# Recognizing a Loop and Helix on Bacterial Acylphosphatase

One face of bacterial acylphosphatase poses a mixed chemical problem. A glycine-rich loop offers backbone groups that need polar partners, while the adjoining helix sets a greasy tryptophan among positively charged side chains. A binder has to accommodate both in a small space.

The target sequence is MTRRARVAADHRPEAVPNSTDEKNLSVPVRAYRVTGRVQGVGFRWFTSRAAKELGVSGTVYNHSDGSVRVHARGALALLDQLETIIARGPVAGKVEAVERVEPSQTVKADGFRIQRTP

The starting design, a helical minibinder of 68 residues, is SEAEERRLRRMIRLFAELEARNPEVAKAWAEFRSYAATISDPRERIESLREFLLDVLSDLLGYTEDSQ

The predicted pose of the binder on its target:
């Protein structure tokens, strides 16, 4: 248990310097397509509240297909928490699915906003 | 400012009419009130109210702050 030589031998030095450095330095971004009864129920406010409390940056907006779209930037653990909160949804709503989709927007590290649909 | 206060009062009035007729809006309002009770800073509480009202009113009435 306290043998340092065994721990060092198990580090697999070939993988450490080259495989993870760039990913560890980047800030993750996820995008979600949320379907169900999610418009007209305060969903965007609900999402914005949760993201602000977690310190996650990004946007939430209504899509013309009836879904709500979310772009979120932050640590993976915080994005996991946000995803769980979104899946539960506001009391007035009914979330049928939360799908991860390809980001279609750049996400800045400048807070969370509701993006209005004209 | 006085203009911002008038806009907020208008949003509150429109929202009250929706809440009276729409059980989902009433549920959303109850959730907002429970959250707002946890906010100690009055300016933060008012901003959260404005965001909530704008979200619901825009979805159900097409409301925008710019359109009057």
């Amino acid at each position: 248990m306290t043998r340092r030589a065994r721990v060092a031998a198990d580090h697999r030095p070939e993988a450490v310097p080259n495989s993870t450095d760039e990913k560890n330095l980047s800030v993750p971004v996820r995008a979600y397509r949320v379907t169900g009864r999610v418009q007209g129920v305060g969903f965007r406010w609900f999402t914005s509240r949760a993201a602000k409390e977690l310190g996650v940056s990004g946007t939430v907006y209504n899509h013309s297909d009836g879904s709500v779209r979310v772009h979120a930037r932050g640590a993976l653990a915080l994005l996991d928490q946000l995803e769980t909160i979104i899946a539960r949804g506001p009391v007035a709503g009914k979330v049928e699915a939360v799908e991860r989709v390809e980001p279609s927007q750049t996400v800045k590290a400048d807070g969370f906003r509701i993006q209005r649909t004209p | 400012s006085e203009a911002e206060e008038r806009r907020l009062r208008r949003m509150i009035r429109l929202f009250a009419e929706l809440e009276a007729r729409n059980p989902e809006v009433a549920k959303a309002w109850a959730e907002f009130r429970s959250y707002a009770a946890t906010i100690s800073d009055p300016r933060e509480r008012i901003e959260s109210l404005r965001e909530f009202l704008l979200d619901v009113l825009s979805d159900l009435l097409g409301y925008t702050e710019d359109s009057q």

All structures here, and all verdicts on whether binding rises, falls or holds, come from computation rather than measurement.

At the outset, the binder's second helix lays Phe32 and Tyr35 against target Trp45. Its third helix adds Phe52 there and presents Glu51, Asp55 and Asp59 to target Lys52, Arg44 and the glycine-rich loop. Each mutant is compared with its parent, the best design up to that point.

## The loops and the tryptophan

With Ala28Ile and Asp59Glu installed, the binder is predicted to be far inferior. Ile28 gains contact with target Val41. Glu59 keeps hydrogen bonds to target Gly40 and Asn62 but loses the salt bridge to Arg44, and binder Asp55 loses a bond to the Arg44 backbone. Added bulk may displace the helices, though either mutation could be responsible.

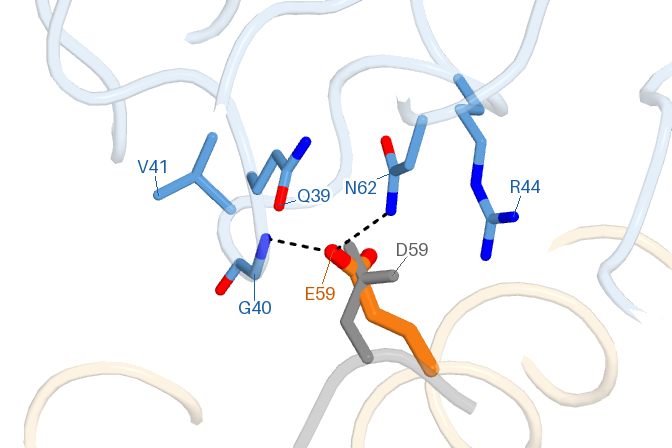
Asp59Glu near target Gln39, Gly40, Arg44 and Asn62, with the old side chain gray, the new one orange and target residues blue. Here and below, any dashes link polar atoms that lie close in one sampled model; a bond that most other predictions lack is treated as absent in the text.

Modelled binding after Glu31Asn and Phe52Arg moves sharply downward. In the parent, Glu31 bonds to the backbone of target Val91 and Phe52 rests on target Trp45. The mutant cannot be placed reliably. Shortening the first contact or bringing a positive charge to this basic helix could each be costly.

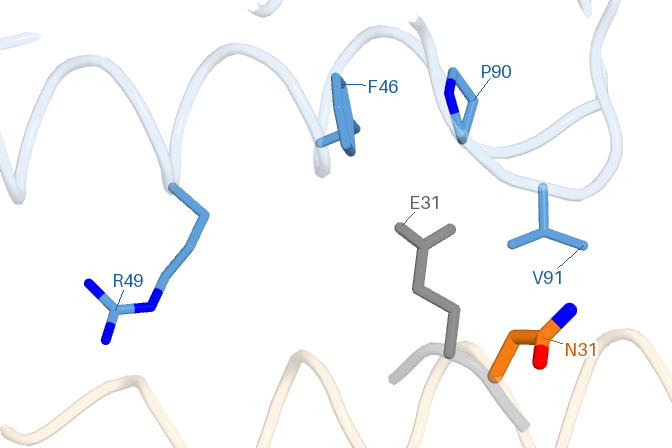
Glu31Asn with target Phe46, Arg49, Pro90 and Val91.

## The strand edge and the helix flank

The binder bearing Glu24Tyr and Arg33Lys outperforms the parent in the prediction. Glu24 only grazes target Arg37, whereas Tyr24 lies against it, and binder Lys27 gains contact with target Val91. Position 33 has no lasting target contact in either form. Aromatic rings pair well with arginine, making tyrosine the likelier contributor, although it is not tested alone. Both mutations carry forward.

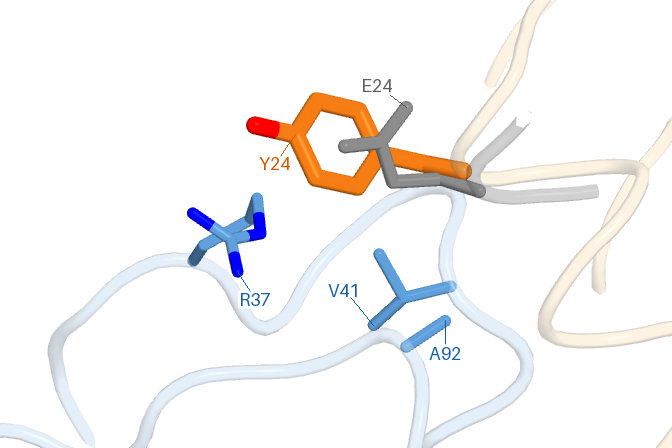
Glu24Tyr with target Arg37, Val41 and Ala92.

Grafting Glu51Ala onto this new parent greatly loosens its predicted grip. The salt bridge to target Lys52 disappears, and alanine merely brushes target Trp45. This single change suggests that the long acidic side chain is an important anchor.

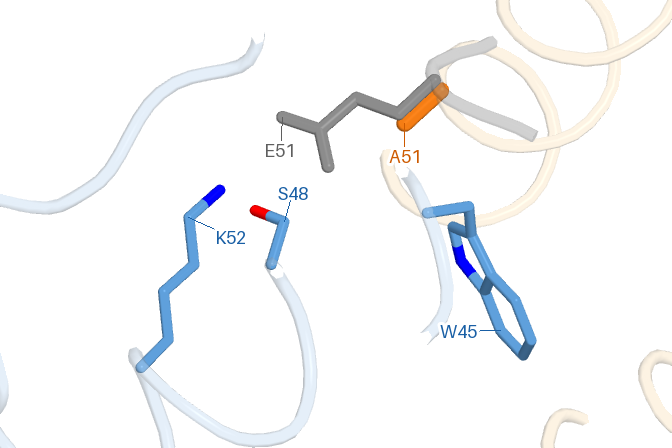
Glu51Ala with target Trp45, Ser48 and Lys52.

## The periphery and the basic rim

With Phe15Ile installed, the binder is expected to be about equivalent. Neither side chain, on the first helix, holds a target contact. Elsewhere, Glu51 gains target Ile114 while contacts with target Val91, Gln39 and Gly40 lapse, to little net effect. The parent keeps Phe15.

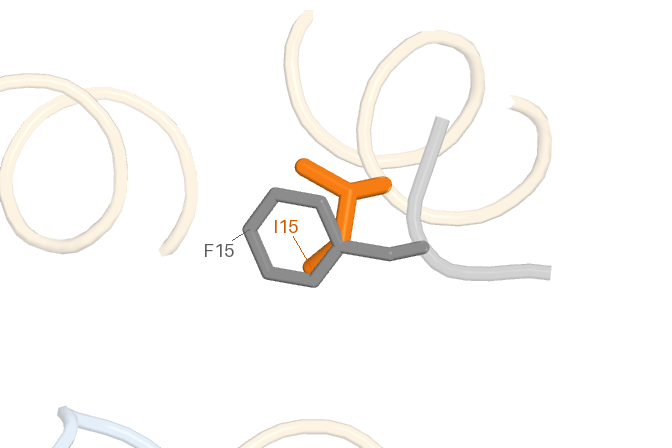
Phe15Ile, with no target residue close enough to be drawn.

Computed binding after Asp66Tyr moves downward. Asp66, in the binder's tail, has no stable partner, and tyrosine only skims target Arg116. The contacts do not explain the decline, though losing negative charge near a basic surface might.

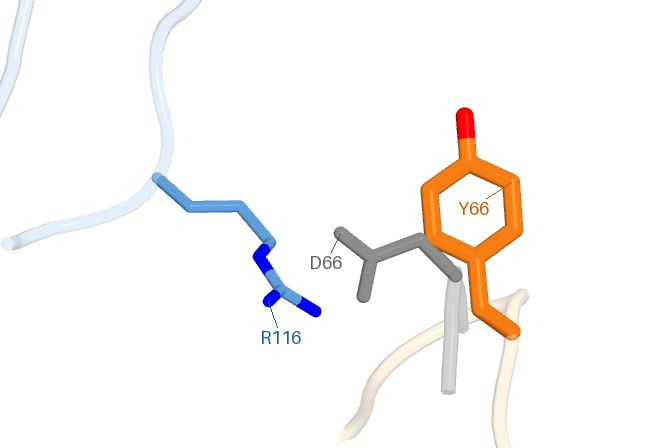
Asp66Tyr with target Arg116.

The binder bearing Tyr35Glu and Asp66Tyr underperforms the parent in the model. Glu35 retains contact with target Trp45 and Arg49 and adds a salt bridge to the latter, while Tyr66 finds no partner and Lys27 loses target Val91. Since Asp66Tyr is unfavorable alone, the effect of Glu35 is unclear, but its new ion pair does not rescue the mutant.

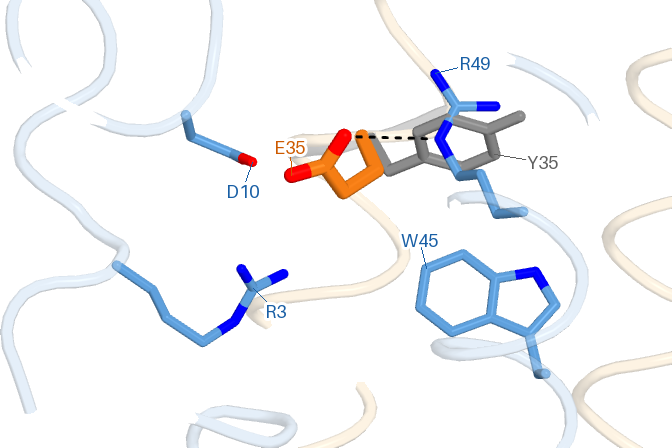
Tyr35Glu with target Arg3, Asp10, Trp45 and Arg49, the old binder laid onto the new pose.

Grafting Tyr24Lys and Glu51Ala onto the parent severely weakens its predicted hold. The ring on target Arg37 and the acid paired with target Lys52 are both gone, and no dependable pose emerges. Lysine could repel Arg37, but Glu51Ala already causes a large loss by itself.

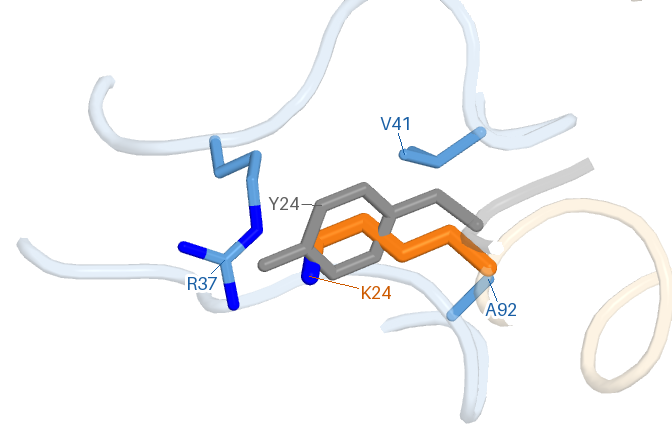
Tyr24Lys with target Arg37, Val41 and Ala92.

## Around target Gly40 and Arg37

With Glu47Ala and Leu60Asn installed, the binder is predicted to be superior. Leu60 simply rests against target Gly40, whereas Asn60 hydrogen-bonds to its backbone. Position 47 stays free of the target, Glu51 gains target Ile114, and Lys27 loses target Val91. A polar partner plausibly suits the exposed glycine, although the two mutations are not separated. Both enter the parent.

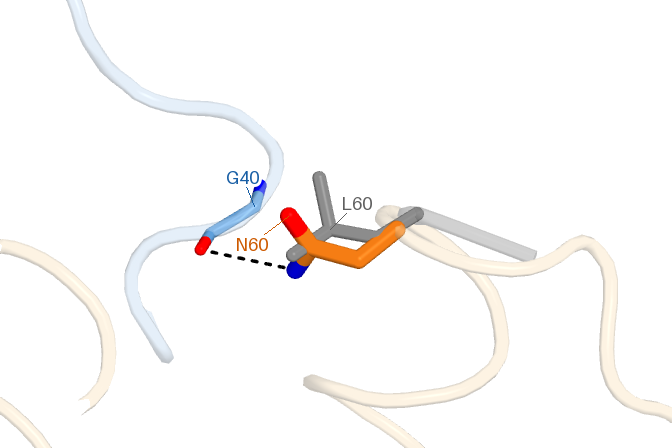
Leu60Asn with target Gly40.

Modelled binding after Tyr24Trp moves steeply downward. Tryptophan still lies against target Arg37, so the contacts leave the loss unexplained. The double ring may be too large for this edge.

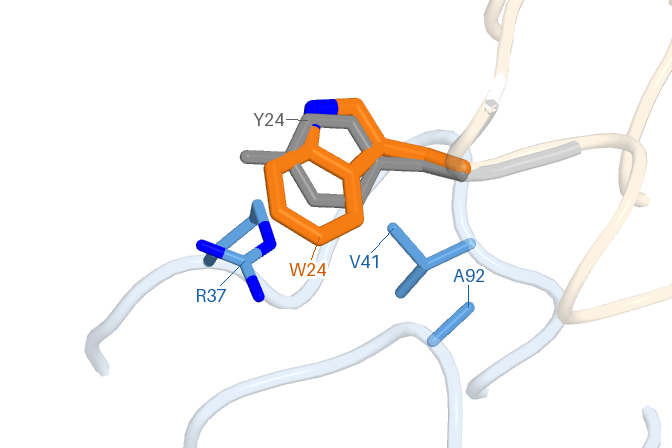
Tyr24Trp with target Arg37, Val41 and Ala92.

The binder bearing Tyr24Phe performs like the parent in the prediction. Phenylalanine preserves the contact with target Arg37, suggesting that the six-membered ring matters more than the hydroxyl. Tyr24 stays.

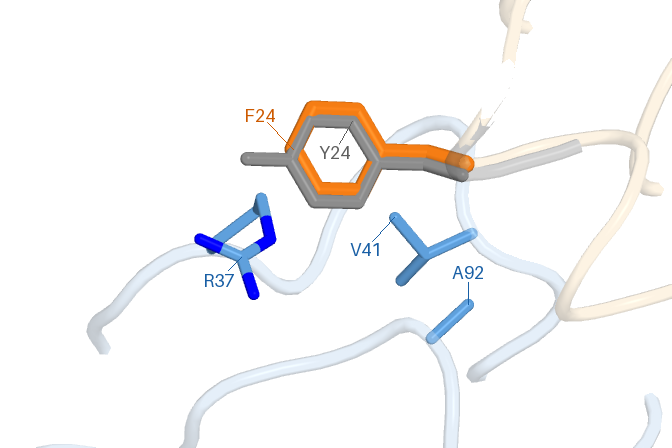
Tyr24Phe with target Arg37, Val41 and Ala92.

Grafting Asn60Gln onto the parent leaves its predicted grip essentially unchanged. The longer amide keeps the hydrogen bond to target Gly40 and also rests against that residue. Either amide appears to serve, and Asn60 is retained.

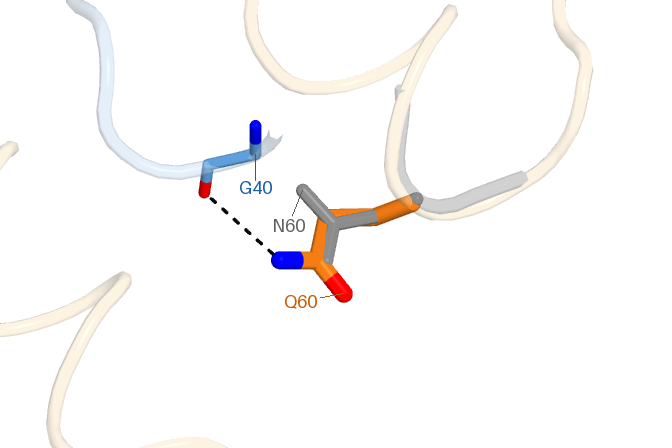
Asn60Gln with target Gly40.

## The central network and its borders

With Phe32Ile and Asp59Gln installed, the binder is expected to be much inferior. The mutations remove a ring from target Trp45 and lengthen the side chain that bonds to target Gly40, Arg44 and Asn62. With no trustworthy pose, the loss cannot be assigned to either.

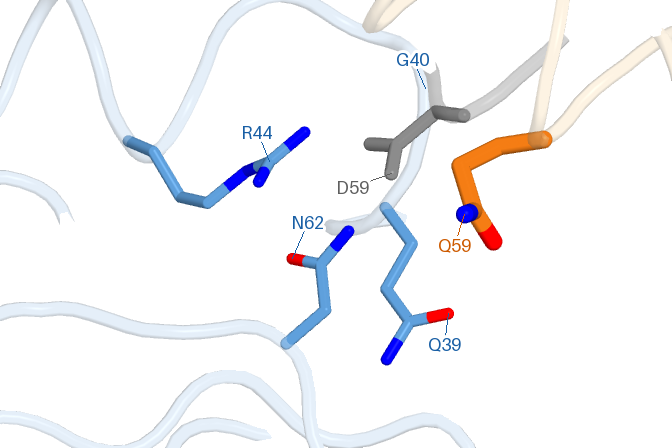
Asp59Gln with target Gln39, Gly40, Arg44 and Asn62.

Computed binding after Phe32Asp and Asp55Glu moves far downward. In the parent, Asp55 accepts hydrogen bonds from the backbone at the start of the target helix and pairs with target Arg44, an arrangement that an extra methylene could spoil. Asp32 also replaces a ring beside target Trp45 with a charge. The binder's position becomes uncertain, and both explanations remain open.

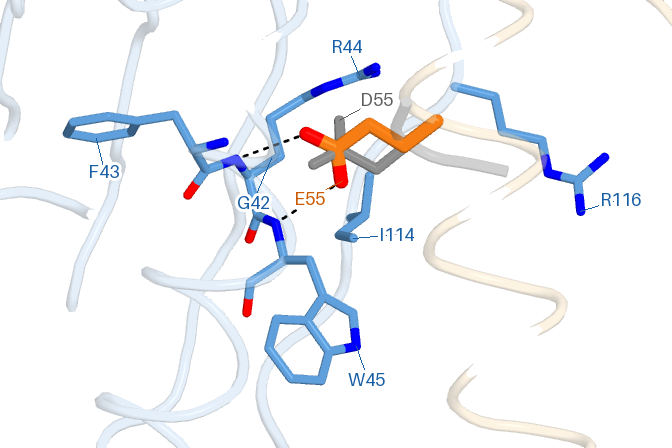
Asp55Glu with target Gly42, Phe43, Arg44, Trp45, Ile114 and Arg116.

The binder bearing Ala28Glu and Glu51Gly falls far short of the parent in the model. Ala28 sits just within reach of target Val41 and Ala92, a nonpolar setting for an acid. Glycine gives up the contacts of Glu51 with target Trp45, Ser48, Lys52 and Ile114, and may destabilize the binder helix. No reliable pose results; the decline echoes Glu51Ala, though Glu28 may contribute.

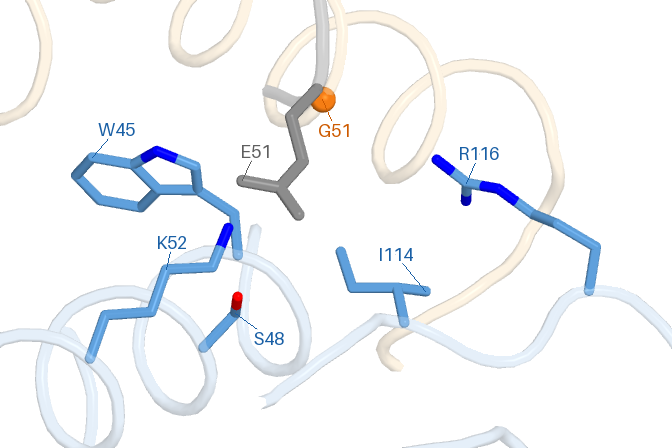
Glu51Gly with target Trp45, Ser48, Lys52, Ile114 and Arg116, the mutant laid onto the earlier design's pose.

Grafting Asp59Ser onto the parent improves its predicted grip. Serine keeps the hydrogen bonds to the target Gly40 backbone and Asn62, and exchanges the Arg44 salt bridge for a hydrogen bond. Binder Glu31 also gains contact with target Trp45. Since both longer replacements appear in poor mutants, compact hydrogen bonding seems to matter more here than charge. Ser59 carries forward.

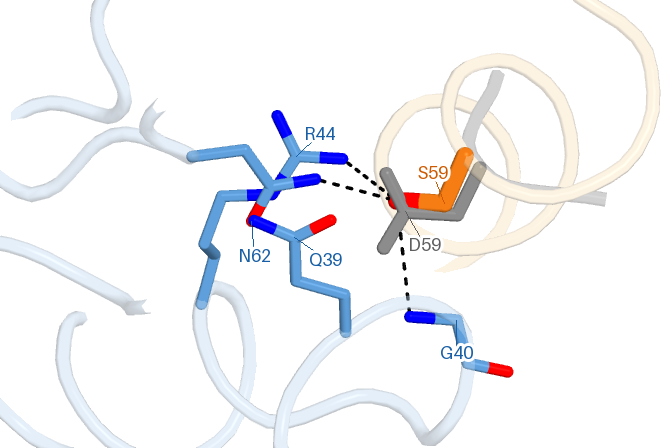
Asp59Ser with target Gln39, Gly40, Arg44 and Asn62.

With Tyr24Trp and Asn60Thr installed, the binder is predicted to be markedly inferior. Trp24 again meets target Arg37, while Thr60 loses the hydrogen bond to target Gly40 and scarcely reaches it. Tryptophan alone is already very unfavorable, so the cost of threonine is unknown.

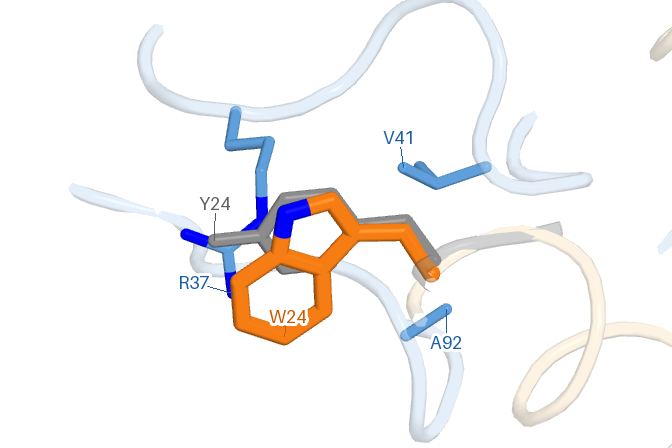
Tyr24Trp with target Arg37, Val41 and Ala92.

## The assembled interface

The best design combines Glu24Tyr, Arg33Lys, Glu47Ala, Asp59Ser and Leu60Asn. Its interface is modelled with confidence, and its predicted binding far exceeds that of the start.

Its sequence is SEAEERRLRRMIRLFAELEARNPYVAKAWAEFKSYAATISDPRERIASLREFLLDVLSSNLGYTEDSQ

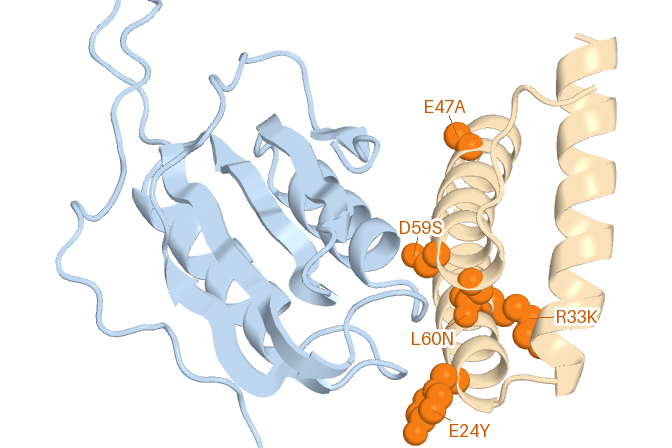
The final complex, with the target pale blue, the binder pale orange and side chains that differ from the start as orange spheres.

The predictions favor glutamate at binder position 51 for target Lys52, and a single aromatic ring at 24 for target Arg37. Along the glycine-rich loop, they favor a small hydrogen-bonding serine at 59 and an amide at 60. The design also retains Asp55 at the start of the target helix, Phe32, Tyr35 and Phe52 around target Trp45, Glu31 at target Val91, and a small Ala28, although these positions are varied only in pairs of mutations.

The clearest things to avoid are truncating Glu51, enlarging position 24 to tryptophan and placing tyrosine at 66. With less certainty, the predictions also disfavor longer side chains at 28, 55 and 59, and removing the phenylalanines that meet target Trp45.